# Mutating a minibinder against an acyl carrier protein

The target is an acyl carrier protein from Planctomycetales.

Target sequence: MTTTNDIIQLMKETGIARGKADTLAADQSLNVQGLDSYDRMSLLTELEEKYNVELPTDVARQLKTLNDIVAHLNGPQPND

Starting binder, 68 residues: MSLEELIEKAAALAERMPPPRKRRALRFLRALRRRFAEIRDDPELVEEMKYVARRAIEKLERELAEMQ

Folding the sequences together gives this model.
């Protein structure tokens, strides 16, 4: 199971939101916490690569918090 | 500049990066092109992606300058 800490570690490894990753609250919007659209797209791109998933725009817009991302990644995965 | 022109500028800069930064940058830009095709009829989303492309250019320019 993927956790919010796993997402934070990915952000640290790839340089997304450097210096802020350890302070992110999992239940607040990433935008409110200082990640702009560039940062969020960088994160989505790295998630697609690491977890071998597709995150089209309508799905990506629903992933506002770390909890949202984890819930999506841990959801039913009948086929990749 | 149009989103297409911004993406082209970012891609030219990305091509100058050493691996693995080049691979990551080109993957990012491929994703940006894919999303543009999804949303090109929505001007608010196009402007958002133009912002994203400009941020990518600034980051690539800064990184290239630091390598000089």

The target's site is mostly helical. It includes exposed Y38 and M41, the acidic D36, E46, E48 and E49, and a stretch from L55 to R61. The binder faces it with helices 2 and 3.

All structures here are computed, as is every verdict on whether binding rises, falls or holds. Each step mutates the binder and is compared with the best design so far.

## R34Q

What happens when R34, in helix 2, loses its charge?

Prediction: R34Q ranks about the same and is not kept. Glutamine gives up the salt bridge to target E48, while binder R23 gains one to target E49, which may compensate.

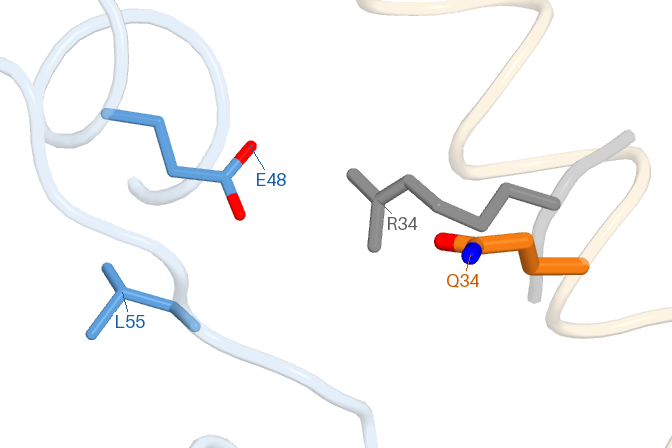
R34Q near target E48 and L55, with the old side chain gray, the new one orange and target residues blue. Each close-up shows one of several predicted models, with close polar atoms joined by dashes; the text counts only contacts that most of the models share.

## Y51Q/R55Q

How do two glutamines fare in helix 3?

Prediction: The pair ranks worse. Binder Y51 hydrogen-bonds to target D36, and binder R55 forms a salt bridge with it. Q51 has no stable contact, and Q55 hydrogen-bonds to the backbone of target S37 and Y38. Binder K59 picks up D36, apparently without making good the loss. Neither mutation can be blamed alone.

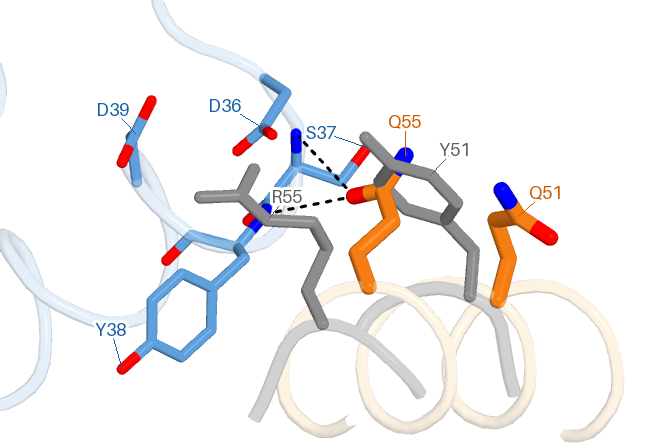
Y51Q/R55Q beside target D36, S37, Y38 and D39.

## R24Q/F28L

What follows from shortening two side chains in helix 2?

Prediction: This design comes out ahead, and both mutations are carried forward. Binder position 24 trades a salt bridge with target E46 for a hydrogen bond to the backbone of target T14. L28 retains phenylalanine's packing against target Y38 and M41 but leaves S42. The gain could come from either change or both.

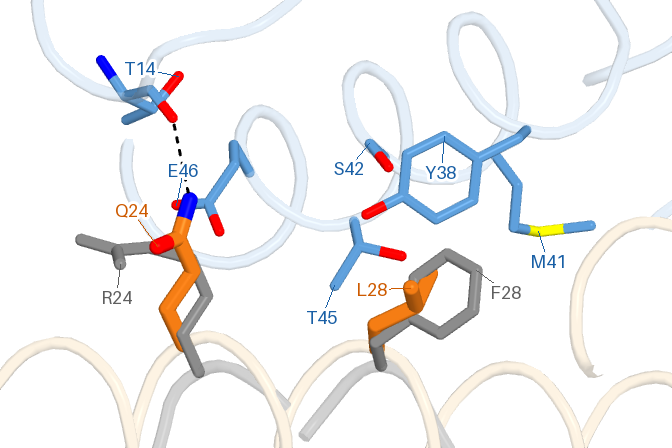
R24Q/F28L with target T14, Y38, M41, S42, T45 and E46.

## R27E

What does reversing the charge at position 27 in helix 2 do?

Prediction: R27E is computed to be unfavorable. Arginine lies against target T45 and E49 and forms salt bridges with E46 and E49. Glutamate puts a negative charge beside those same acids, probably turning attraction into repulsion.

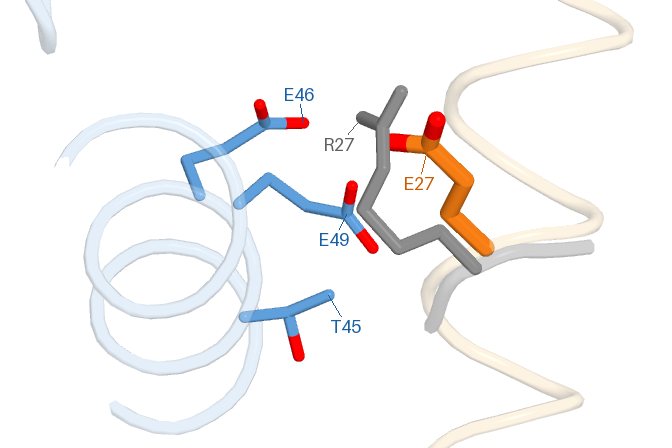
R27E facing target T45, E46 and E49.

## E48S

How does serine compare with the binder's E48 in helix 3?

Prediction: E48S makes little difference, so glutamate stays. Serine preserves the hydrogen bond to target S37 without packing against it, suggesting that this packing adds little at this stage.

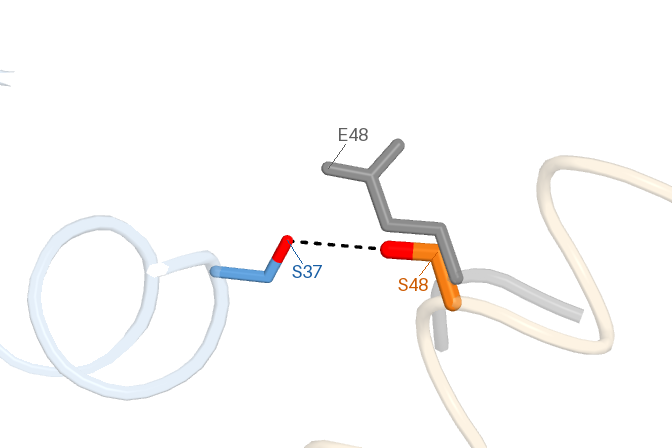
E48S next to target S37.

## L28I

Does it matter where the side chain at position 28 branches?

Prediction: L28I ranks worse. Leucine rests on target Y38 and M41, whereas isoleucine contacts S42 and T45. Branching next to the backbone seems to steer it away from the more hydrophobic pair.

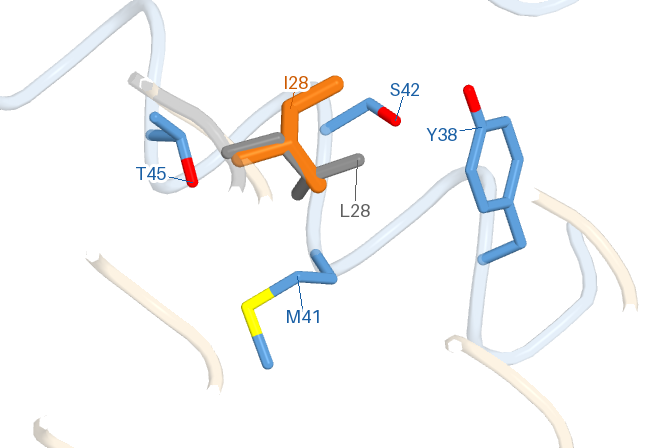
L28I among target Y38, M41, S42 and T45.

## L28V

And valine at the same position?

Prediction: L28V falls far behind. Valine touches target Y38, S42 and T45 but, like isoleucine, misses M41. Binder Q24, E48 and Y51 also lose hydrogen bonds, so the shorter branched side chain may unsettle the wider interface.

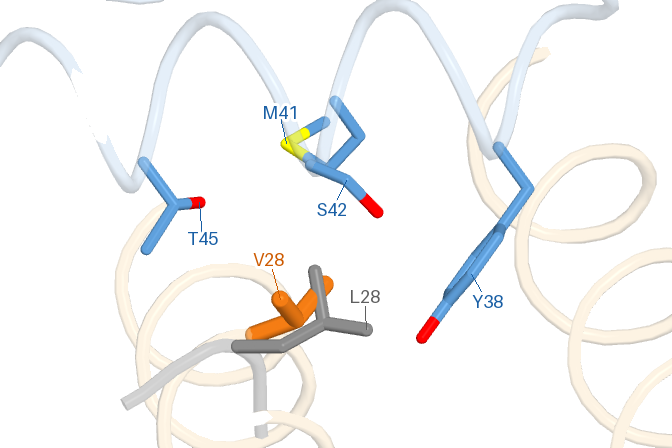
L28V among target Y38, M41, S42 and T45.

## V52I

What does an extra carbon at position 52 in helix 3 change?

Prediction: V52I ranks about level and is not adopted. Both residues pack against target S37, Y38 and M41, so the added bulk finds no new partner. Binder R35 and E38 each lose a polar contact, with no evident net cost.

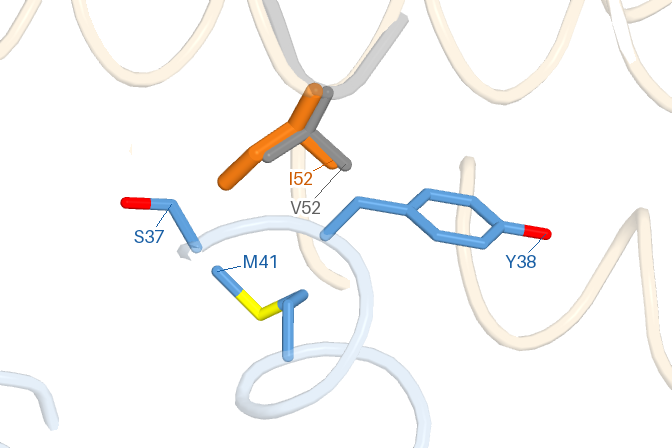
V52I against target S37, Y38 and M41.

## L45F

How does an aromatic ring fare at position 45 in helix 3?

Prediction: L45F is predicted to bind more tightly and joins the best design so far. Leucine only grazes target R61, while phenylalanine reaches M41 and T57, plausibly filling unused space. Binder E48 gains a salt bridge to target R40 and contact with M41, although binder L32 and R35 lose their packing on M41.

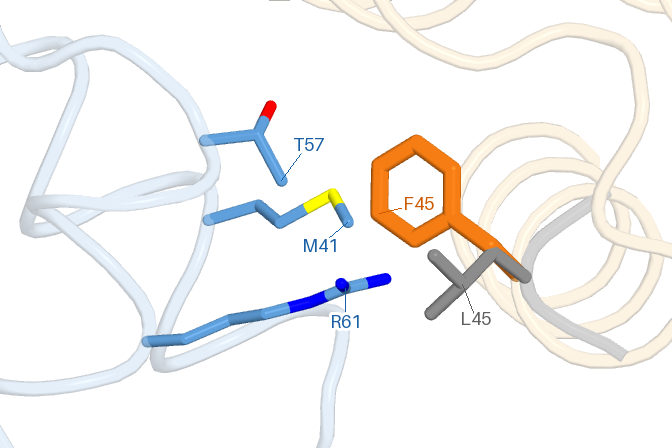
L45F with target M41, T57 and R61.

## R35W

What if tryptophan replaces R35 in helix 2?

Prediction: R35W comes out behind. Arginine forms a salt bridge with target E48 and hydrogen-bonds to T57 and the L55 backbone. Tryptophan keeps only the backbone bond, while packing against target M41, L44, T57 and A60. The broader contact apparently cannot repay the lost polar interactions.

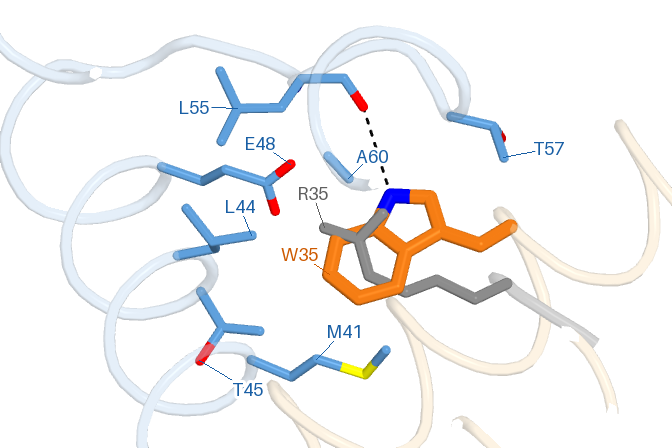
R35W with target M41, L44, T45, E48, L55, T57 and A60.

## M49L

How does leucine compare with methionine at position 49 in helix 3?

Prediction: M49L is computed to be favorable and is kept. Methionine hardly meets target M41, whereas the less flexible leucine packs against it, perhaps giving a steadier fit. Binder F45 leaves M41 but stays on target T57, and binder E38 gains contact with target P56.

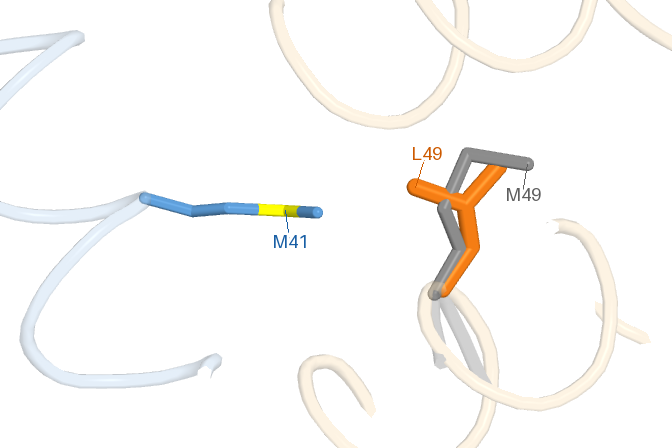
M49L beside target M41.

## R35Y/V52H

What comes of placing rings in both binding helices?

Prediction: The double mutant ranks far worse. It gives up the polar contacts of binder R35 and the packing of V52 against target S37, Y38 and M41. No reliable bound arrangement emerges, so the new contacts are unknown and the cause cannot be assigned.

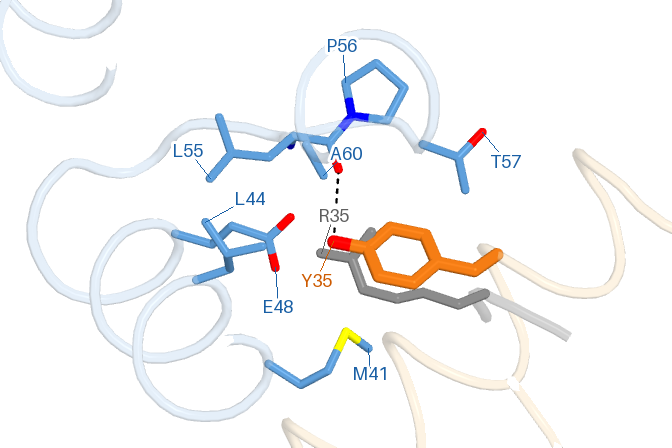
R35Y with target M41, L44, E48, L55, P56, T57 and A60.

## E38Y/E48D

How does the binder respond to changing these two glutamates?

Prediction: It is predicted to bind much more weakly. Binder E38, in helix 2, hydrogen-bonds to target T57 and packs against P56, but tyrosine holds no lasting contact. Aspartate at binder position 48 just brushes target S37 and M41, losing the S37 hydrogen bond and R40 salt bridge. Either loss could contribute.

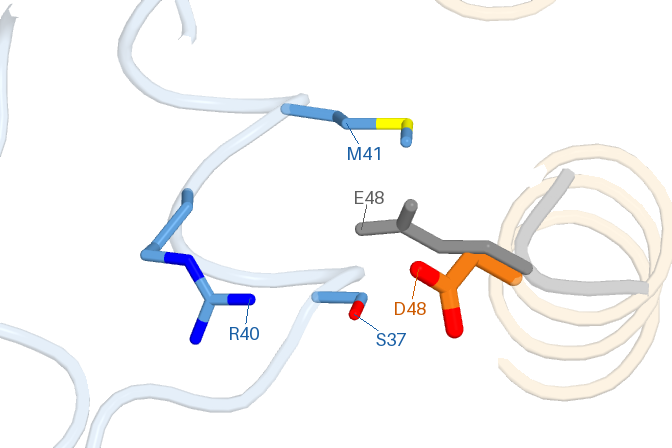
E48D near target S37, R40 and M41.

## R27H

How does histidine do in place of R27?

Prediction: R27H ranks worse. Shorter and mostly uncharged, histidine scarcely reaches target T45 and E49 and forms neither of arginine's salt bridges. Together with R27E, this suggests that the position needs length and positive charge.

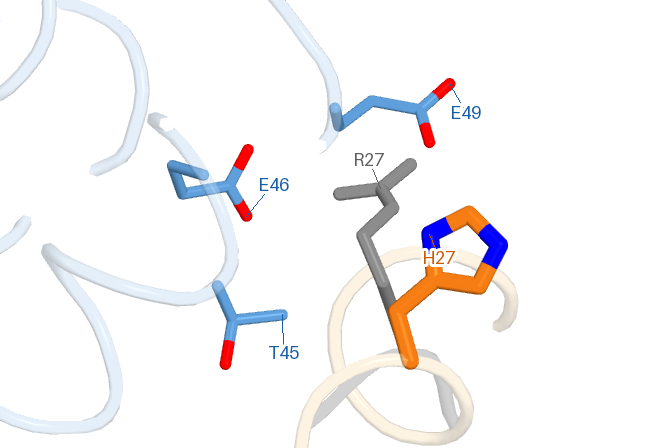
R27H facing target T45, E46 and E49.

## F45N

What happens with a small polar residue at binder position 45?

Prediction: F45N comes out far behind. Asparagine loses the ring's packing against target T57 and finds no stable substitute. Binder R27 and A31 also leave target T45, and R35 loses its salt bridge, hinting that the ring helps seat helix 2.

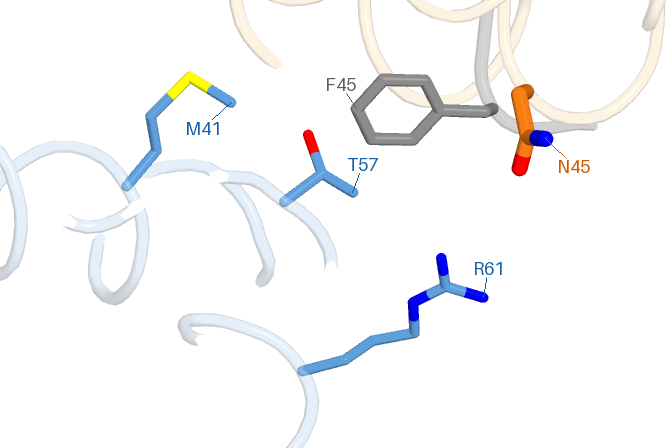
F45N with target M41, T57 and R61.

## F45M

And a flexible hydrophobic residue there?

Prediction: F45M ranks worse. Methionine only skims target T57 and R61. Since leucine also trails phenylalanine, the ring's size and shape probably matter beyond hydrophobicity alone.

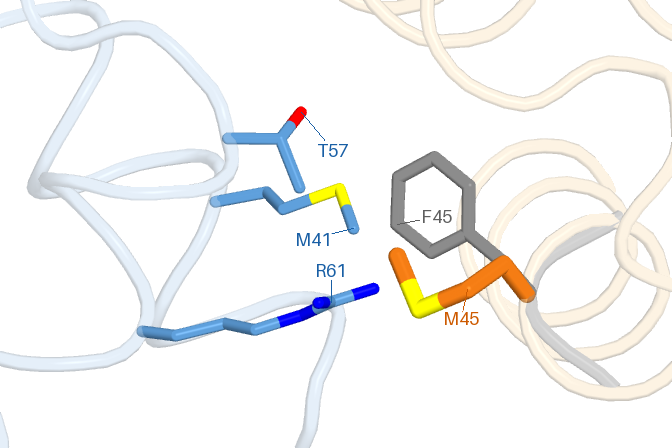
F45M with target M41, T57 and R61.

## The resulting design

The best design overall carries R24Q/F28L/L45F/M49L. It ranks far better than the start, and its interface is predicted with confidence.

Final sequence: MSLEELIEKAAALAERMPPPRKRQALRLLRALRRRFAEIRDDPEFVEELKYVARRAIEKLERELAEMQ

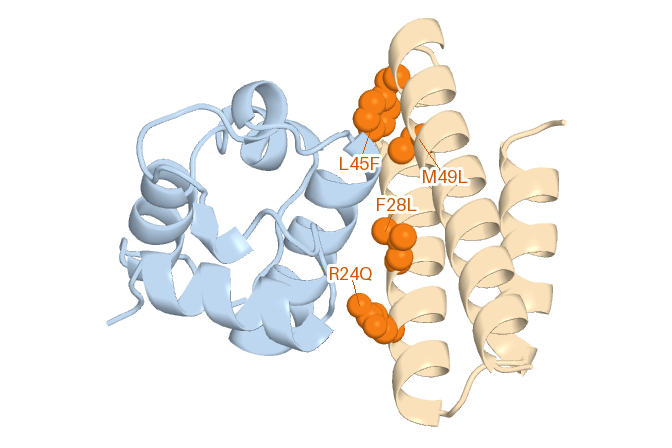
The final complex, with the target pale blue, the binder pale orange and side chains that differ from the start as orange spheres.

## What this target wants

The predictions favor a hydrophobic center around target Y38 and M41. Binder L28 and V52 cover both residues, and L49 adds packing on M41. Isoleucine is tolerated at binder position 52, while position 45 does best with phenylalanine against target T57.

Around this center, they favor long charged or polar side chains: binder R27 for target E46 and E49, and binder R35 for target E48, T57 and the L55 backbone. Binder Y51 and R55 at target D36 are worth keeping, as are binder E38 and E48, though the losses there come from paired mutations. Binder R34 appears replaceable, and position 48 accepted serine before its salt bridge to target R40 formed.

They disfavor glutamate or histidine at binder position 27, isoleucine or valine at 28, asparagine or methionine at 45, and trading the polar contacts of R35 for aromatic bulk.